Target, phosphatidylethanolamine-binding protein: MALRITSPDFSDGEVIPKKFTCDAQDVSPKLEWKGPPANTESFALIMDDPDAPGGTWVHWVLYDVPADGRELPEKLPSQEQLASGSRQGRNDFGKIGYGGPCPPPGKPHRYFFKLYALDTKLNLKPGVTKADLERTMKSHIVAQAELVGKYGR

Starting minibinder: NIEERKKEILQALRNLKEVLEDYIEGYPEDIRKIGKEIIDIIEEWIKDGEKKGKELYERLKEKVEELLELLKPYERFAAYVQHNYKKFLKLN

All structures and binding outcomes here were predicted by computation, and none was measured in an experiment.

## Variant 1: E75Q+R76I

On binder helix 3, Glu75 formed a salt bridge with target Lys95. Its neighbour Arg76 paired with target Asp26, lay against Phe93 and Cys102, and hydrogen-bonded to the Gly100 backbone. Following E75Q+R76I, predicted binding was essentially unaltered, and the starting design remained the running best.

Gln75 only grazed target Lys95, Ile76 kept just the packing against target Phe93 and Cys102, and binder Tyr80 lost touch with that phenylalanine. Nonpolar packing may have offset the missing polar bonds.

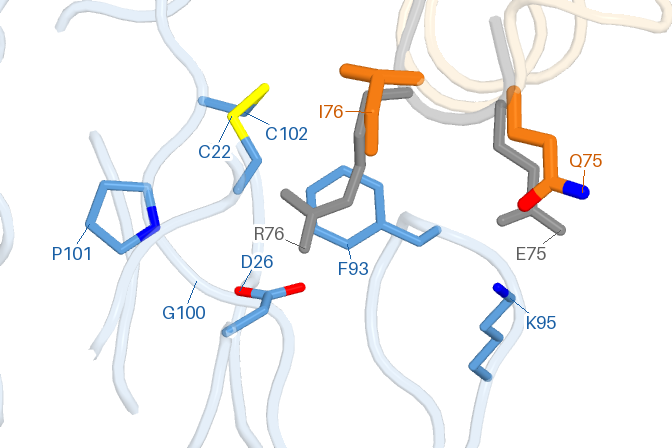
E75Q+R76I near target Asp26, Phe93, Lys95 and Cys102, with old side chains gray, new ones orange and target residues blue. The close-ups each come from a single predicted structure, whose polar contacts are dashed; the discussion ignores those that don't recur across predictions.

## Variant 2: K36R

Lys36, on binder helix 2, had no stable contact with the target. The modelled interaction was largely unaffected by K36R, which was not kept. Arginine made no lasting contact either, so the replacement probably just preserved a charge outside the interface.

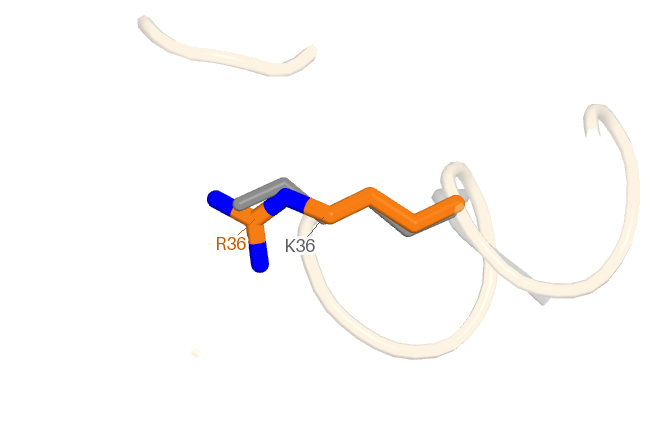
K36R, with no target residue close enough to draw.

## Variant 3: Y80K+N84R

On binder helix 3, Tyr80 rested against target Trp57 and Phe93, while Asn84 only brushed target Gly54. With Y80K+N84R, the complex was predicted to form far less readily, and the pair was dropped.

The variant could not be placed reliably on the target. Losing aromatic packing or adding two nearby positive charges might have been responsible, but the replacements were not separated.

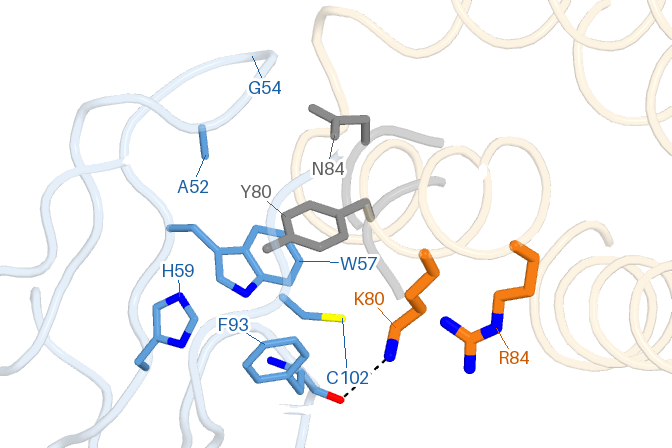
Y80K+N84R with target Gly54, Trp57 and Phe93.

## Variant 4: Y80R

Binder Tyr80, with its ring against target Trp57 and Phe93, was next replaced alone. The binder carrying Y80R outperformed the running best in predicted binding and took its place.

Arg80 lay against target Trp57 but not Phe93. Its flat, positively charged guanidinium group may suit the electron-rich tryptophan ring, as in a cation–π interaction.

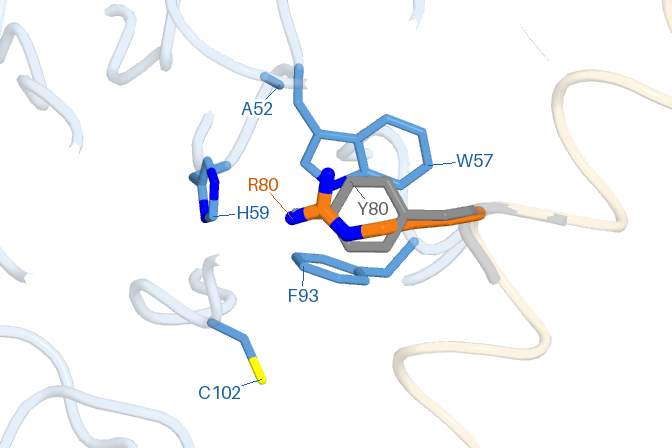
Y80R with target Trp57, His59 and Phe93.

## Variant 5: A79G

Ala79, on binder helix 3, set its methyl group against target Phe93. Following A79G, computed binding was greatly reduced, so alanine stayed.

Gly79 lost that contact and only skimmed target Trp57. Removing the methyl probably left a packing gap, and glycine's flexibility may also have loosened the helix.

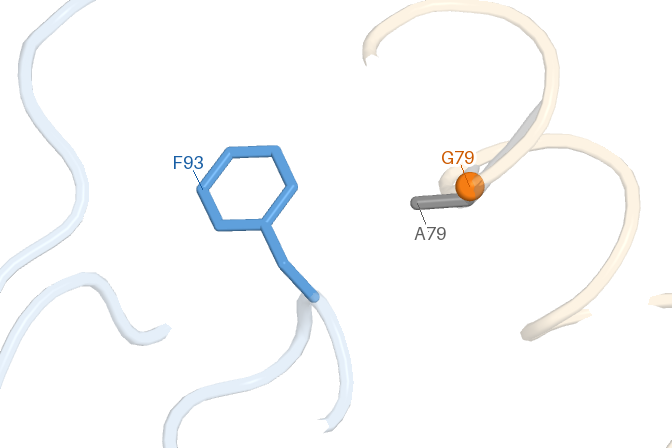
A79G beside target Phe93.

## Variant 6: N84H+K90E

In the running best, neither Asn84 nor Lys90 of helix 3 touched the target consistently. The predicted interaction benefited from N84H+K90E, and both replacements were carried forward alongside Y80R.

His84 settled against target Gly54, whereas Glu90 found no steady partner. A ring covering the exposed glycine backbone was a plausible source of the gain, though the charge reversal could also have contributed.

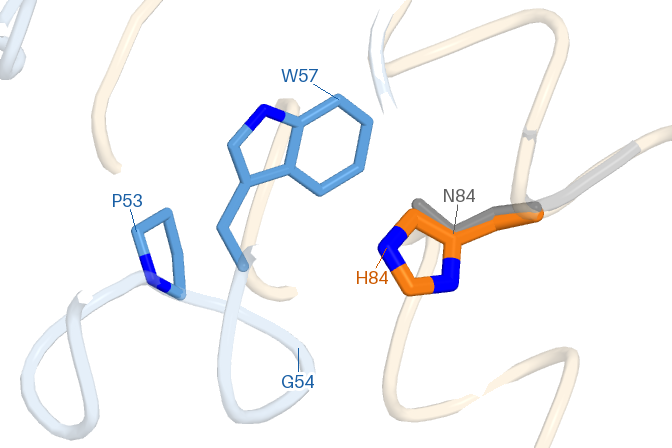
N84H with target Pro53, Gly54 and Trp57.

## Variant 7: A79I

Binder Ala79 still contacted target Phe93. With A79I, the complex was expected to form less readily, and the running best stood.

Ile79 reached both target Trp57 and Phe93, but binder His83 lost its contact with target Asp92. Taken with the glycine result, this suggested a space sized for a methyl group, where a branched side chain disturbed its neighbours.

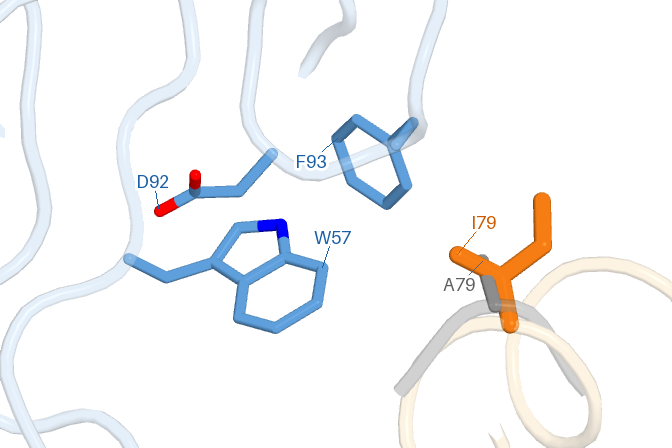
A79I with target Trp57, Asp92 and Phe93.

## Variant 8: R76E+R80K

Binder Arg76 held the salt bridge to target Asp26, and binder Arg80 leaned on target Trp57. The binder carrying R76E+R80K fell far short of the running best in modelled binding and was set aside.

Glu76 touched target Cys22, Phe93 and Cys102 but brought a negative charge close to Asp26, while binder Lys80 still met target Trp57. Repulsion between the acids was a likely cost, possibly compounded by losing the guanidinium at position 80.

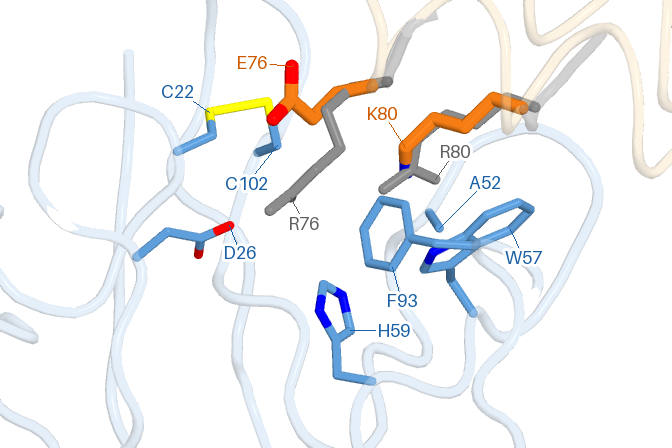
R76E+R80K with target Cys22, Asp26, Trp57, Phe93 and Cys102.

## Variant 9: N15A+R76L

Asn15, on binder helix 1, touched target Gly54 and hydrogen-bonded to its backbone. Binder Arg76 engaged target Asp26, Phe93, Gly100 and Cys102. Following N15A+R76L, predicted binding dropped sharply, and neither replacement was kept.

Both new side chains retained the packing but lost the polar bonds. Binder Tyr23 also let go of target Pro53, Pro103 and the Cys102 backbone, which bonded to binder Arg80 instead. Since isoleucine at 76 had been tolerated in variant 1, this wider rearrangement or the loss of Asn15 seemed a better explanation than the missing salt bridge alone.

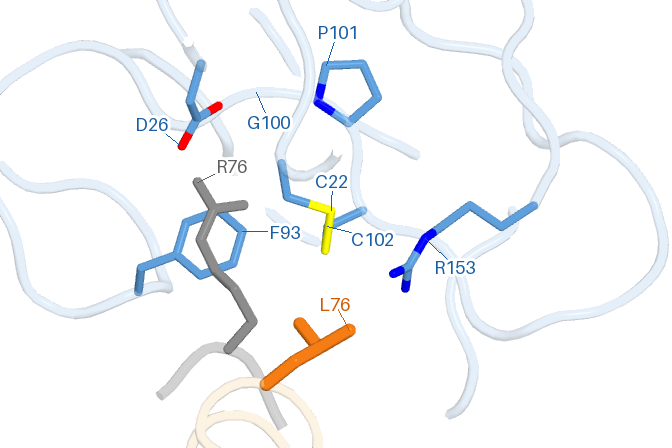
R76L with target Asp26, Phe93, Gly100 and Cys102.

## Variant 10: Y23I+R80L

Tyr23, on binder helix 1, nestled among target Pro53, Pro103 and Pro104 and hydrogen-bonded to the Cys102 backbone. Binder Arg80 contacted target Trp57. The computed interaction suffered badly with Y23I+R80L, and the variant was discarded.

No dependable bound arrangement emerged. Aliphatic side chains presumably substituted poorly for flat, hydrogen-bonding groups, though each replacement's share was unknown.

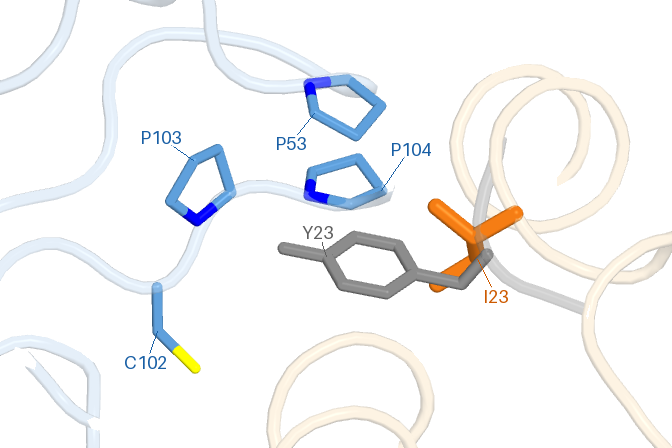
Y23I with target Pro53, Cys102, Pro103 and Pro104.

## Variant 11: Y23M

Binder Tyr23, which joined the target's prolines to the Cys102 backbone, was now replaced alone. With Y23M, the complex was predicted to form much less readily, so tyrosine stayed.

Met23 reached target Pro53 and Pro104 but lost Pro103 and the hydrogen bond, and binder Asp22 parted from target Pro104. Proline rings pack well against aromatic faces, and a flexible chain with neither ring nor hydroxyl apparently could not do the same job.

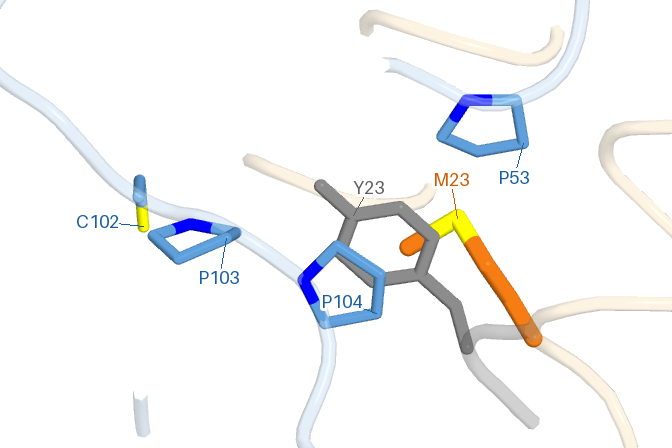
Y23M with target Pro53, Cys102, Pro103 and Pro104.

## Variant 12: R80K+H83Y

Arg80 and His83 of binder helix 3 both touched target Trp57, and the histidine also met target Asp92. The binder carrying R80K+H83Y greatly underperformed the running best in predicted binding and was not retained.

Its placement was too uncertain to assign contacts. The larger tyrosine may have crowded the site, or lysine may have been a poor partner for tryptophan. Lys80 had appeared in other steep declines, but never alone.

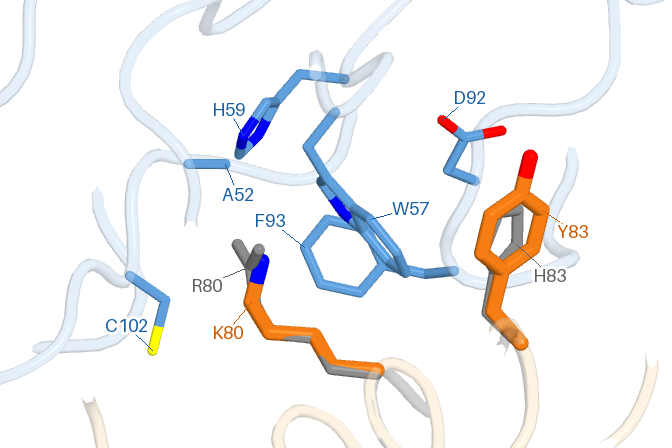
R80K+H83Y laid onto the earlier design's pose, with target Trp57, Asp92 and Phe93.

## Variant 13: Y23R

Binder Tyr23 presented its ring to the target's prolines and bonded to the Cys102 backbone. Following Y23R, modelled binding was severely reduced, leaving the running best in place.

No trustworthy complex was obtained. Arginine can donate hydrogen bonds, but its charge and flexibility probably suited this proline-lined patch poorly.

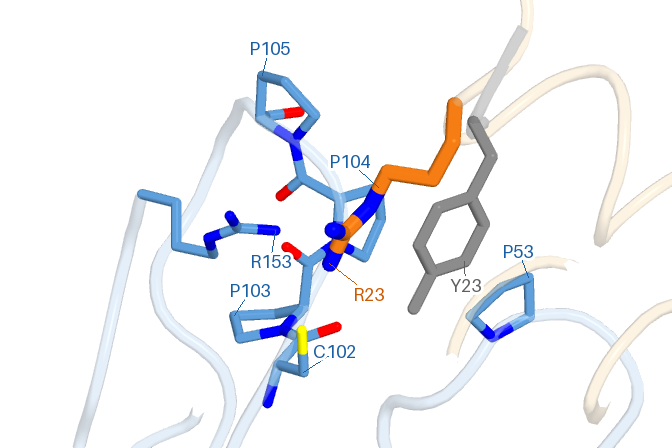
Y23R laid onto the earlier design's pose, with target Pro53, Cys102, Pro103, Pro104 and Arg153.

## Variant 14: E75M

Binder Glu75 formed the salt bridge with target Lys95. The predicted interaction suffered heavily with E75M, and glutamate was kept.

Met75 made no persistent target contact. The lost bridge could not fully explain this, because glutamine had been tolerated alongside R76I. The position may prefer a polar side chain, although the two variants also differed elsewhere.

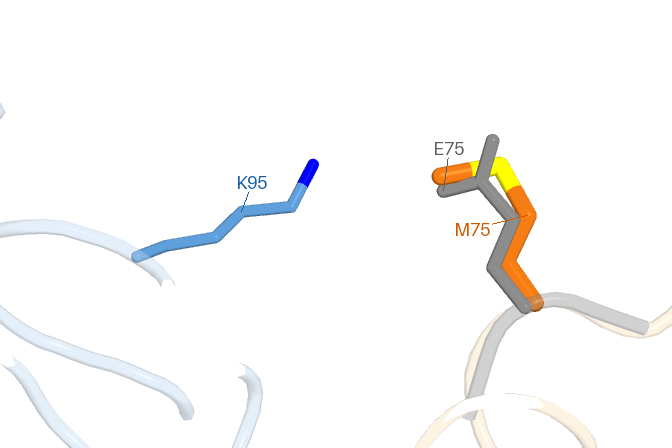
E75M beside target Lys95.

## Variant 15: E18D

Glu18, on binder helix 1, lay against target Pro53 and Gly54 and hydrogen-bonded to the glycine's backbone. With E18D, the complex was expected to form about as readily, and the running best was unchanged.

The shorter Asp18 touched only target Pro53, suggesting that this position's contacts with target Gly54 added little.

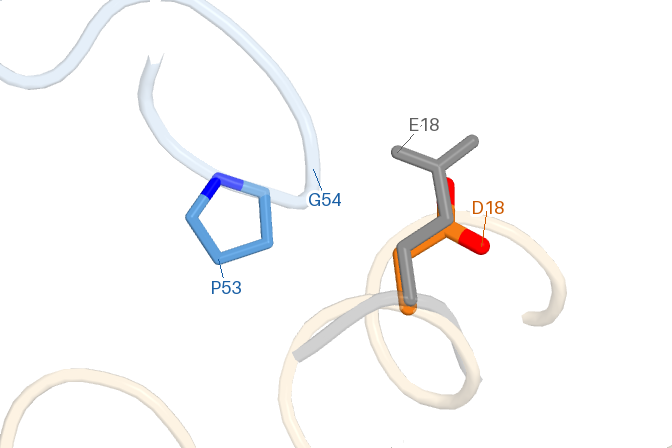
E18D with target Pro53 and Gly54.

## Final design

The overall best carried Y80R+N84H+K90E and was predicted to bind far better than the starting design.

Final sequence: NIEERKKEILQALRNLKEVLEDYIEGYPEDIRKIGKEIIDIIEEWIKDGEKKGKELYERLKEKVEELLELLKPYERFAARVQHHYKKFLELN

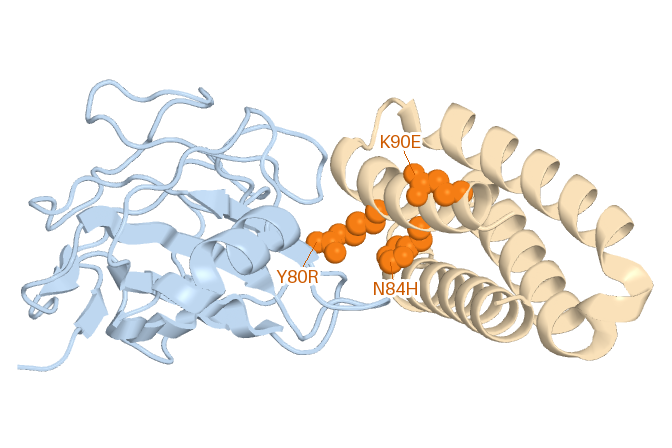
The final complex, with the target pale blue, the binder pale orange and the Y80R+N84H+K90E side chains as orange spheres.

## What the predictions favored

On binder helix 1, the predictions favored tyrosine at 23, with its ring among target Pro53, Pro103 and Pro104 and its hydrogen bond to the Cys102 backbone. Binder Asn15, Glu18, Val19 and Asp22 lined the target's Pro53–Gly54 loop, and position 18 accepted either acid.

On helix 3, they favored a small alanine at 79 against target Phe93 and arginine over tyrosine at 80 against target Trp57. Histidines at 83 and 84 covered target Trp57, Asp92 and Gly54, though neither was tested alone. Binder Glu75 and Arg76 complemented target Lys95 and Asp26, with a glutamine and isoleucine pair tolerated in the starting design.

The predictions argued against methionine or arginine at 23, glycine or branched bulk at 79, and methionine at 75. On the weaker evidence of paired replacements, they also disfavored lysine at 80 and an acid at 76 facing target Asp26.